Designing a minibinder against a Desulfobacteraceae ATPase

The target is an ATPase from a Desulfobacteraceae bacterium, or possibly one domain of it. The binding site is mostly helical, with some loop and strand residues, and it mixes nonpolar side chains with polar and charged ones.

Target sequence: MYVQQFLYFLWDEPEISPETLNKIEFKILQRHYHEFLNLWESLTANQKKTLKLIVSTDGKEIFYANAIQSVDLKSGSQITRALEVLIKKDVVYKNKNYQIQDIMFKKWIQTLL

The starting binder is a 91-residue protein with three helices: SKAEEDRELLQLIFETVQTLKDFYADVDAFLQGGSVSKDDVRDSYRAFVTTANKFKRLFKKIYGSSDEKPFYKLDALMKKQKQRYDAAMAQ

Modelled complex:
Amino acid sequence: MYVQQFLYFLWDEPEISPETLNKIEFKILQRHYHEFLNLWESLTANQKKTLKLIVSTDGKEIFYANAIQSVDLKSGSQITRALEVLIKKDVVYKNKNYQIQDIMFKKWIQTLL
Amino acid sequence: SKAEEDRELLQLIFETVQTLKDFYADVDAFLQGGSVSKDDVRDSYRAFVTTANKFKRLFKKIYGSSDEKPFYKLDALMKKQKQRYDAAMAQ
């Protein structure tokens, strides 16, 4: 579990600072790198583009024409179809906005942008 | 539900990380004579304490107190930040 991993890495740090907090996040990302890569490579191009859009906009207004064009999608129906699969896979959920279920996977995707 | 509680716990730990980073930045800017006031430092300190305490309470609710070692380190961190805060306020 990520919270327990974070606390155990925090325990090992002699001094806590913004830099050491970033280092802890990086260690968690590296421990899960292959899991995230395997998940990412299981997705279609449109599913990957939809996730990038959710990450870059924080899930806001993803159906606007400029948002669709920003990730090289052609229509909102491509986003809708991608979301249906991503929600079924438990990668995305809808609260007020569409969000990525796994916060560390979201951070991992951010490293690709 | 369990899924909602797990998401909330993960959000609280990263919120706590962010409030701690903000507090560090405010203290640094204040001590260097920047545009940050004592009120700004107090606000970011209170935000850190608030998020850290919410995290501790939710973590105990979900997992109980069967593993106190993570809380010992978090409590030490909070004590260290109080010392940093008191030093800044004494300026």

All structures and outcomes here are predicted by a model, and none has been checked by experiment. Each round makes substitutions in the binder and compares the result with the parent sequence, the best design up to that point.

1. What does L20A+D67N do, given that Leu20 in helix 1 packs on the target's Leu21 and Asp67, in a loop, has no steady target contact? Predicted affinity is lower, and the parent stays. The variant cannot be placed reliably on the target. Alanine may be too short to reach Leu21, but the two substitutions cannot be judged separately.

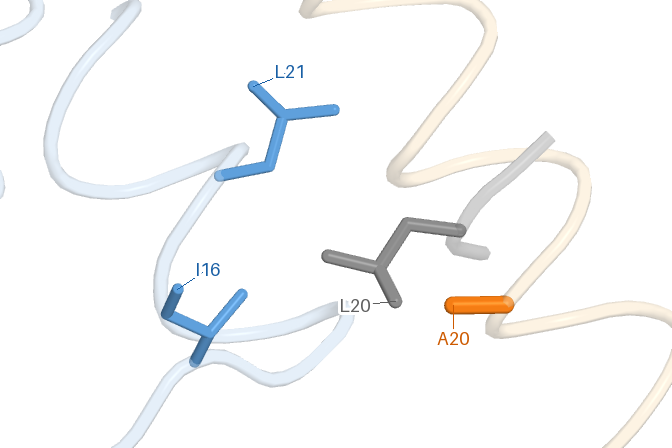
L20A beside target Ile16 and Leu21, with the old side chain gray, the new one orange and target residues blue. Throughout, dashed lines are the polar contacts of just the one model drawn; the description keeps to bonds found in a majority of the models.

2. Phe14 in helix 1 lies against the target's Glu25, Met104 and Lys107. How does F14Y fare? It is predicted to weaken binding and is not kept. No dependable model of the complex emerges. Tyrosine adds only a hydroxyl, so the ring may occupy a space with little room or no hydrogen-bond partner for that group.

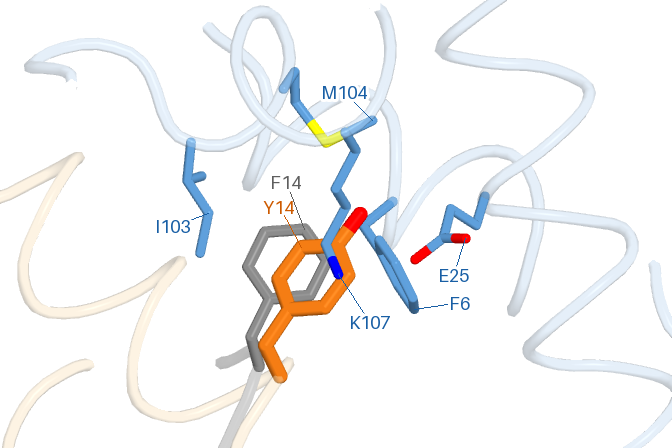
F14Y with target Phe6, Glu25, Ile103, Met104 and Lys107.

3. What follows from K21N, where the binder's Lys21 packs on target Pro18 and hydrogen-bonds to Asn22? The substitution is predicted to be damaging and is dropped. The binding position becomes uncertain. Asparagine can form hydrogen bonds, but it probably lacks the length to cover Pro18 and still reach Asn22.

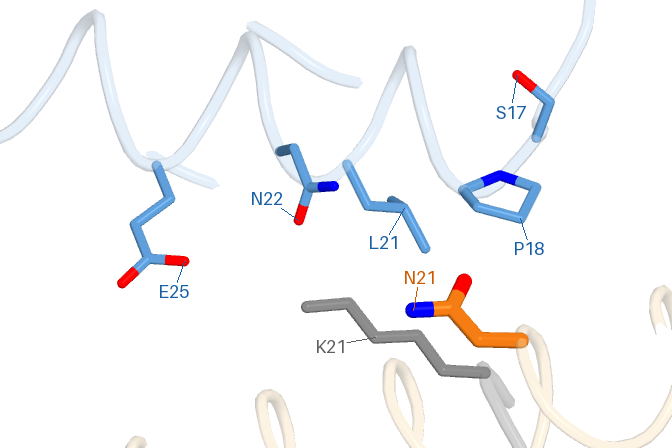
K21N with target Ser17, Pro18, Leu21, Asn22 and Glu25.

4. The binder's Leu10, in helix 1, touches the target's Tyr2, Val3 and Ile103. What is the effect of L10I? It is predicted to be tolerated, with no clear gain, so the parent is unchanged. Isoleucine keeps Tyr2 and Ile103 but loses Val3, while the binder's Lys21 gains a salt bridge to target Glu25. This nonpolar patch seems to accept either isomer.

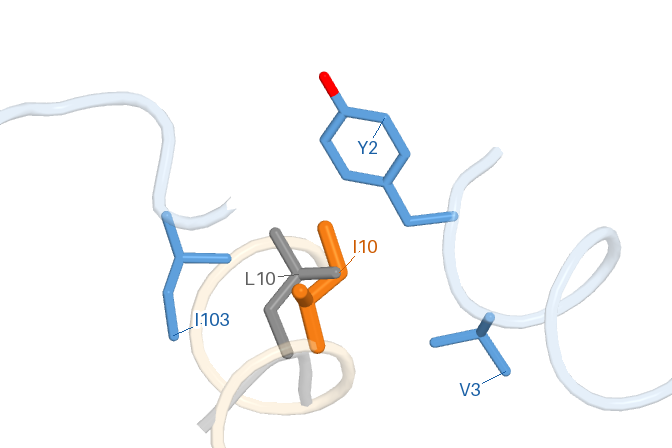
L10I with target Tyr2, Val3 and Ile103.

5. How does L20Q affect the design, replacing the leucine that rests on target Leu21? Predicted affinity falls, and leucine stays. The model finds no convincing arrangement for the pair. A polar amide is probably a poor partner for a hydrocarbon side chain. Together with round 1, this suggests that position 20 needs nonpolar bulk.

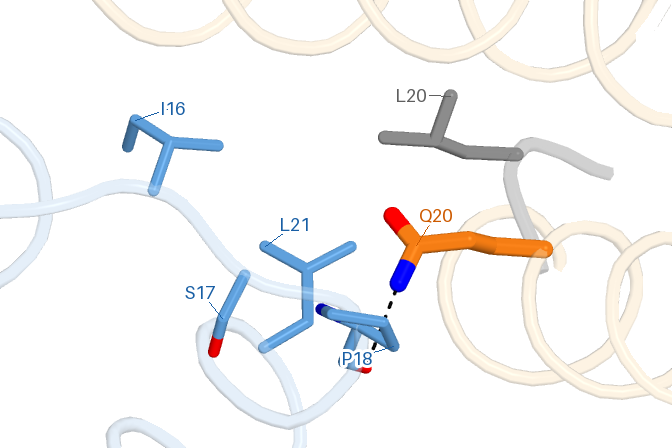
L20Q with target Ile16, Ser17, Pro18 and Leu21.

6. Phe23 in helix 1 has no steady target contact, while Pro70 in helix 3 packs on the target's Leu7. What comes of F23H+P70I? The pair is predicted to strengthen binding and becomes the parent sequence. His23 also stays clear of the target, and Ile70 keeps the Leu7 contact. The binder's Ile13 gains target Val3, which its Phe55 and Phe59 lose, and its Arg7 loses a hydrogen bond to target Gln101. Isoleucine may suit Leu7 or the helix better than proline, but neither substitution is tried alone, so neither can take the credit.

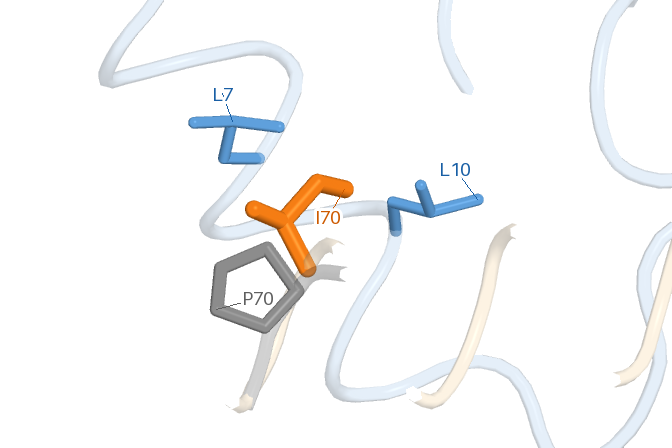
P70I with target Leu7 and Leu10, the old binder superimposed on the new pose.

7. What happens with Y24A+S66E, when Tyr24 in helix 1 covers target Pro18 and the loop residue Ser66 makes no lasting contact? Predicted affinity is much lower, and the pair is discarded. The complex has no trustworthy pose. Aromatic rings pack well against proline, and alanine would give up that surface, although S66E may share the blame.

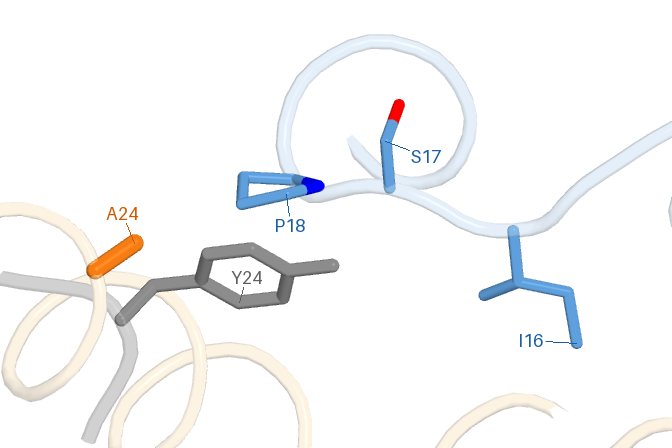
Y24A with target Ile16, Ser17 and Pro18.

8. Lys69 in helix 3 lies against the target's Trp11. What does K69D do? It is predicted to be severely damaging, so lysine remains. Asp69 has no steady contact with the target. Lysine offers a tryptophan ring both a long hydrocarbon stem and a positive charge, and short, negative aspartate offers neither, which may explain the loss.

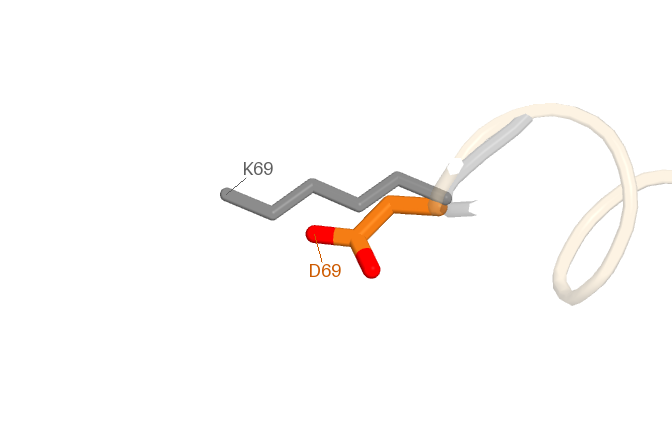
K69D, with the old binder superimposed on the new pose and no target residue near enough to draw.

9. How does S66E fare alone, at a loop position with no regular target contact? Binding is predicted to weaken, and the parent stands. Glu66 stays off the target too, while the binder's Phe14 loses a contact with target Ile103. The cause is unclear from these contacts. The drop is smaller than in round 7, which suggests that Y24A adds a cost of its own.

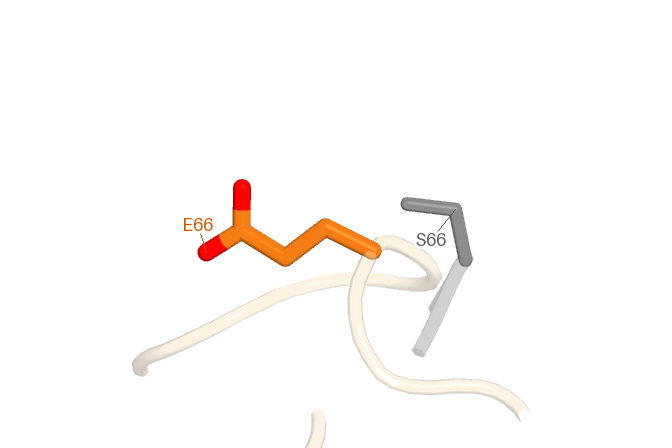
S66E, with the old binder overlaid on the new pose and no target residue within drawing range.

10. Asp6 in helix 1 only grazes the target's Met1 and Val3, and Ser66 sits away from the interface. What is the result of D6E+S66E? Predicted affinity is lower, so neither is adopted. Glu6 just brushes Val3, Glu66 finds no steady partner, and the binder's Val17 gains target Phe6. The decline resembles that of S66E alone, so D6E shows no clear effect.

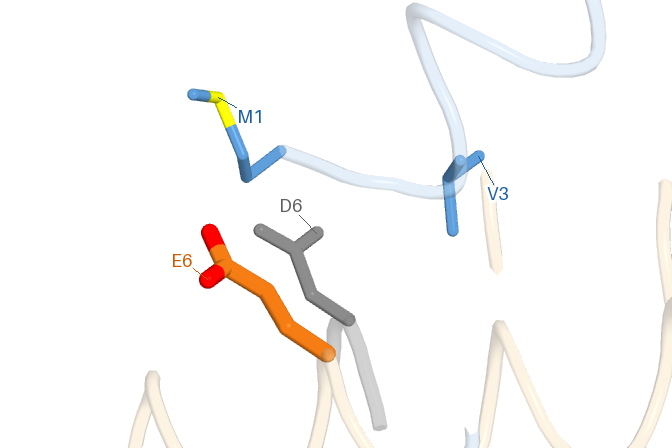
D6E with target Met1 and Val3.

11. In this parent, Gln11 in helix 1 skims target Ile103, while Phe14 contacts target Phe6, Glu25, Ile103, Met104 and Lys107. What does Q11E+F14L bring? The pair is predicted to be damaging and is set aside. Glu11 packs on Ile103, but Leu14 keeps only Lys107. The binder's Val17 and Leu20 gain target Phe6 and Leu21, respectively. Leucine probably cannot fill the ring's space, though the new charge at position 11 could also matter.

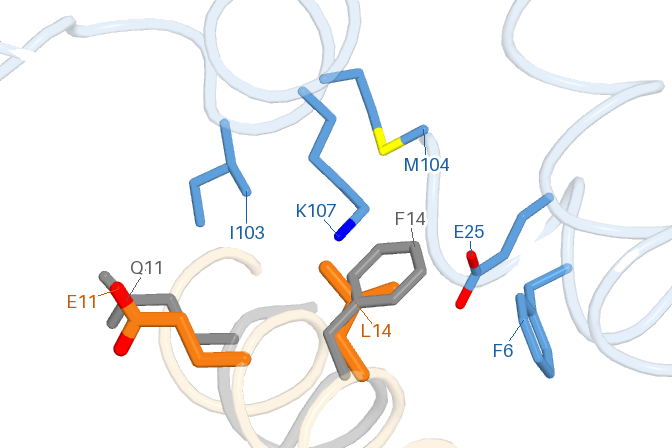
Q11E+F14L with target Phe6, Glu25, Ile103, Met104 and Lys107.

12. What about R7P+L10Y in helix 1, where Arg7 now packs on target Ile103 and Leu10 on target Tyr2 and Ile103? Predicted affinity drops sharply, and the parent is retained. The model cannot settle on a binding mode. Proline can disrupt a helix, and tyrosine may be too large for a spot that accepts leucine or isoleucine. Either could be responsible.

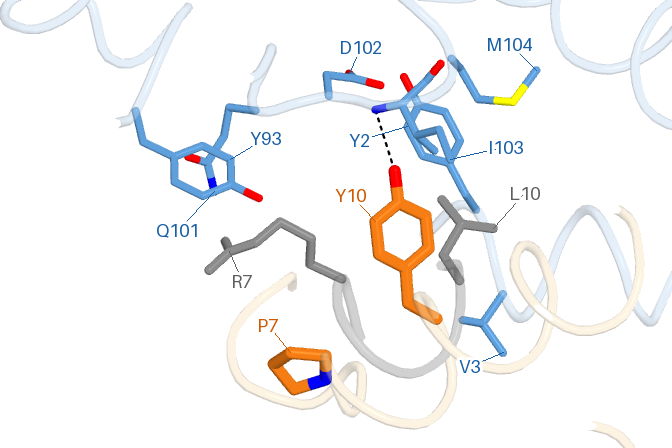
R7P+L10Y with target Tyr2, Val3, Tyr93, Gln101, Asp102, Ile103 and Met104.

13. How does the design respond to R7Y+Y24E, replacing the arginine on target Ile103 and the tyrosine on target Pro18? The pair is predicted to weaken binding greatly and is rejected. Where this variant would sit is uncertain. Glutamate has no ring to lay over Pro18, and tyrosine lacks arginine's flexibility and charge. Both positions may matter, but neither is ever changed alone.

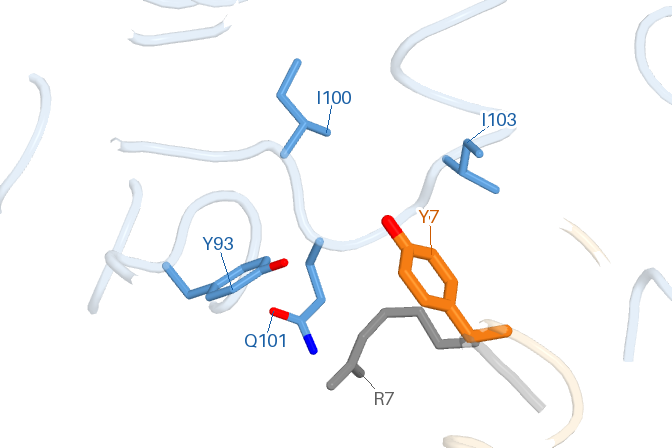
R7Y with target Tyr93, Ile100, Gln101 and Ile103.

14. Val17 in helix 1 touches the target's Leu21. What does V17I change? Predicted affinity is about the same, and valine stays. Ile17 contacts target Phe6 as well as Leu21. There seems to be room for the extra carbon, but an added contact does not necessarily improve the prediction.

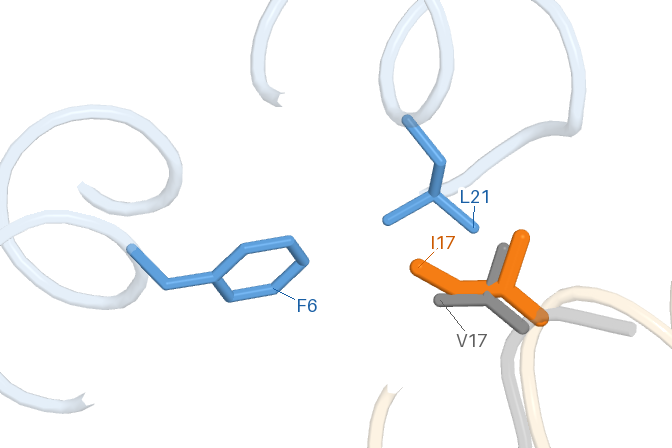
V17I with target Phe6 and Leu21.

15. Ile13 in helix 1 packs against the target's Val3 and Phe6. What is the effect of I13L? It is predicted to be highly advantageous, and this variant becomes the parent sequence. Leu13 has the same partners, but farther along the helix the binder's Val17 gains target Phe6, and its Leu20 and Lys21 both gain target Leu21. Leucine branches farther from the backbone and favors helices more than isoleucine does, so it may let the whole helix seat more closely.

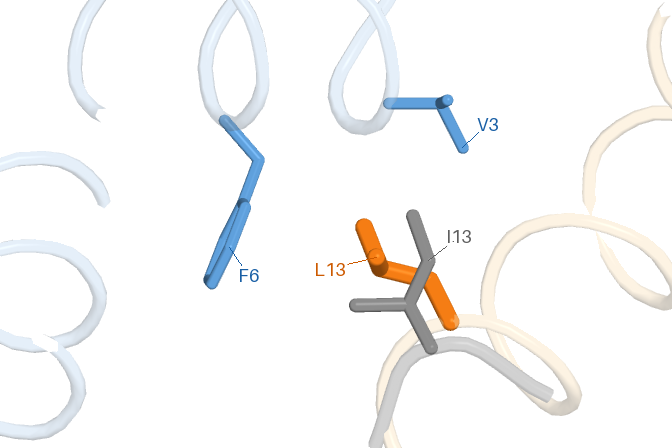
I13L with target Val3 and Phe6.

16. What does K21N do in this parent, where Lys21 packs on target Pro18 and Leu21 and hydrogen-bonds to Asn22? Predicted affinity is far lower, so lysine is kept. Asn21 retains only Pro18, losing both Leu21 and the hydrogen bond. This supports the inference from round 3 that the position needs reach as well as a polar tip.

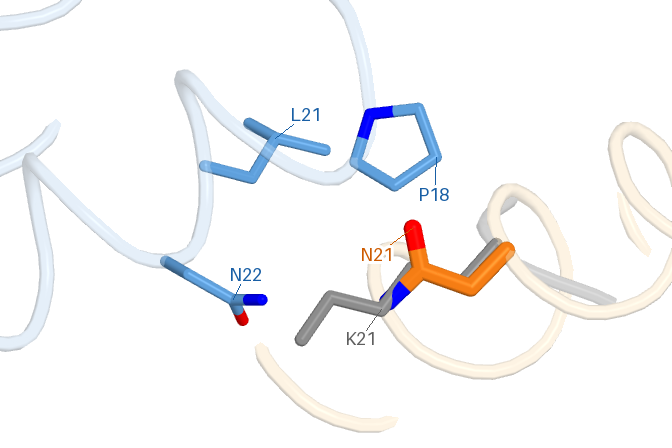
K21N with target Pro18, Leu21 and Asn22.

17. Phe14 rests on target Glu25, Met104 and Lys107, and Lys21 on target Pro18, Leu21 and Asn22. How does F14L+K21L fare? It is predicted to be very damaging, and the parent stays. Leu14 touches only target Phe6, and the new leucine at position 21 shifts to target Ile16, Ser17 and Pro18, with no bond to Asn22. The binder's Leu20 loses target Leu21, and its Tyr24 loses a hydrogen bond to the Ile16 backbone. Its Arg7 trades a bond to the Ile100 backbone for one to Gln101, and its Leu13 gains target Leu7. The helix appears to shift, though the cost cannot be divided between the substitutions.

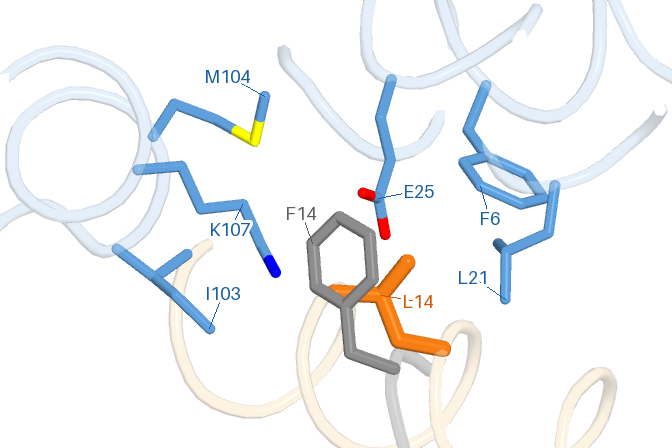
F14L with target Phe6, Leu21, Glu25, Ile103, Met104 and Lys107.

The best design overall comes from round 15 and carries I13L+F23H+P70I. Its predicted affinity is much higher than that of the starting binder, and its interface is modelled with confidence.

Final sequence: SKAEEDRELLQLLFETVQTLKDHYADVDAFLQGGSVSKDDVRDSYRAFVTTANKFKRLFKKIYGSSDEKIFYKLDALMKKQKQRYDAAMAQ

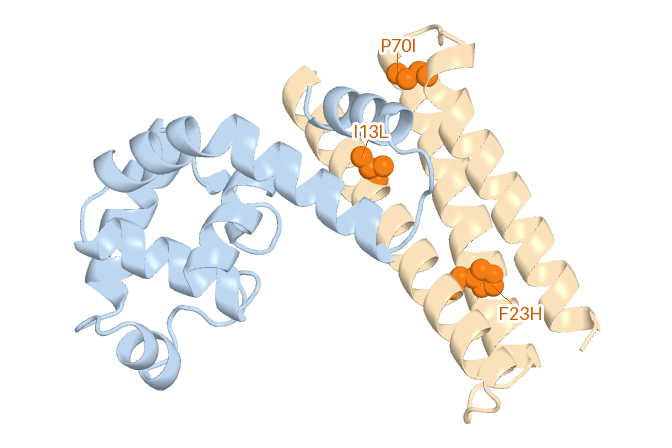
The final complex, with the target pale blue, the binder pale orange and the side chains that differ from the start as orange spheres.

The predictions favor a binder whose first helix presents a nonpolar stripe, made of Leu9, Leu10, Leu13, Val17 and Leu20, to the target's Tyr2, Val3, Phe6, Leu21 and Ile103. Leucine at position 13 gives the clearest gain, while isoleucine is tolerated at 10 and 17. Position 14 does best with phenylalanine against target Glu25, Met104 and Lys107. Position 21 favors lysine, long enough to pack on target Pro18 and Leu21 and bond to Asn22. On evidence from paired substitutions only, Tyr24 is worth keeping over target Pro18, as is Arg7 beside target Tyr93, Ile100, Gln101 and Ile103.

The other helices complete the interface. The binder's Phe55 and Phe59 cover target Val3 and Leu7, its Ile70 meets Leu7, its Tyr72 and Lys73 lie on Trp11, and its Leu77 touches Ile16. Of these, only position 70 is varied, and only together with 23.

The predictions argue against glutamine at binder position 20, tyrosine at 14, asparagine at 21, glutamate at 66 and aspartate at 69, even though Lys69 is not among the final design's contacts. With less certainty, they also disfavor leucine at 14 or 21, alanine at 20, tyrosine at 10, and replacing Arg7 or Tyr24.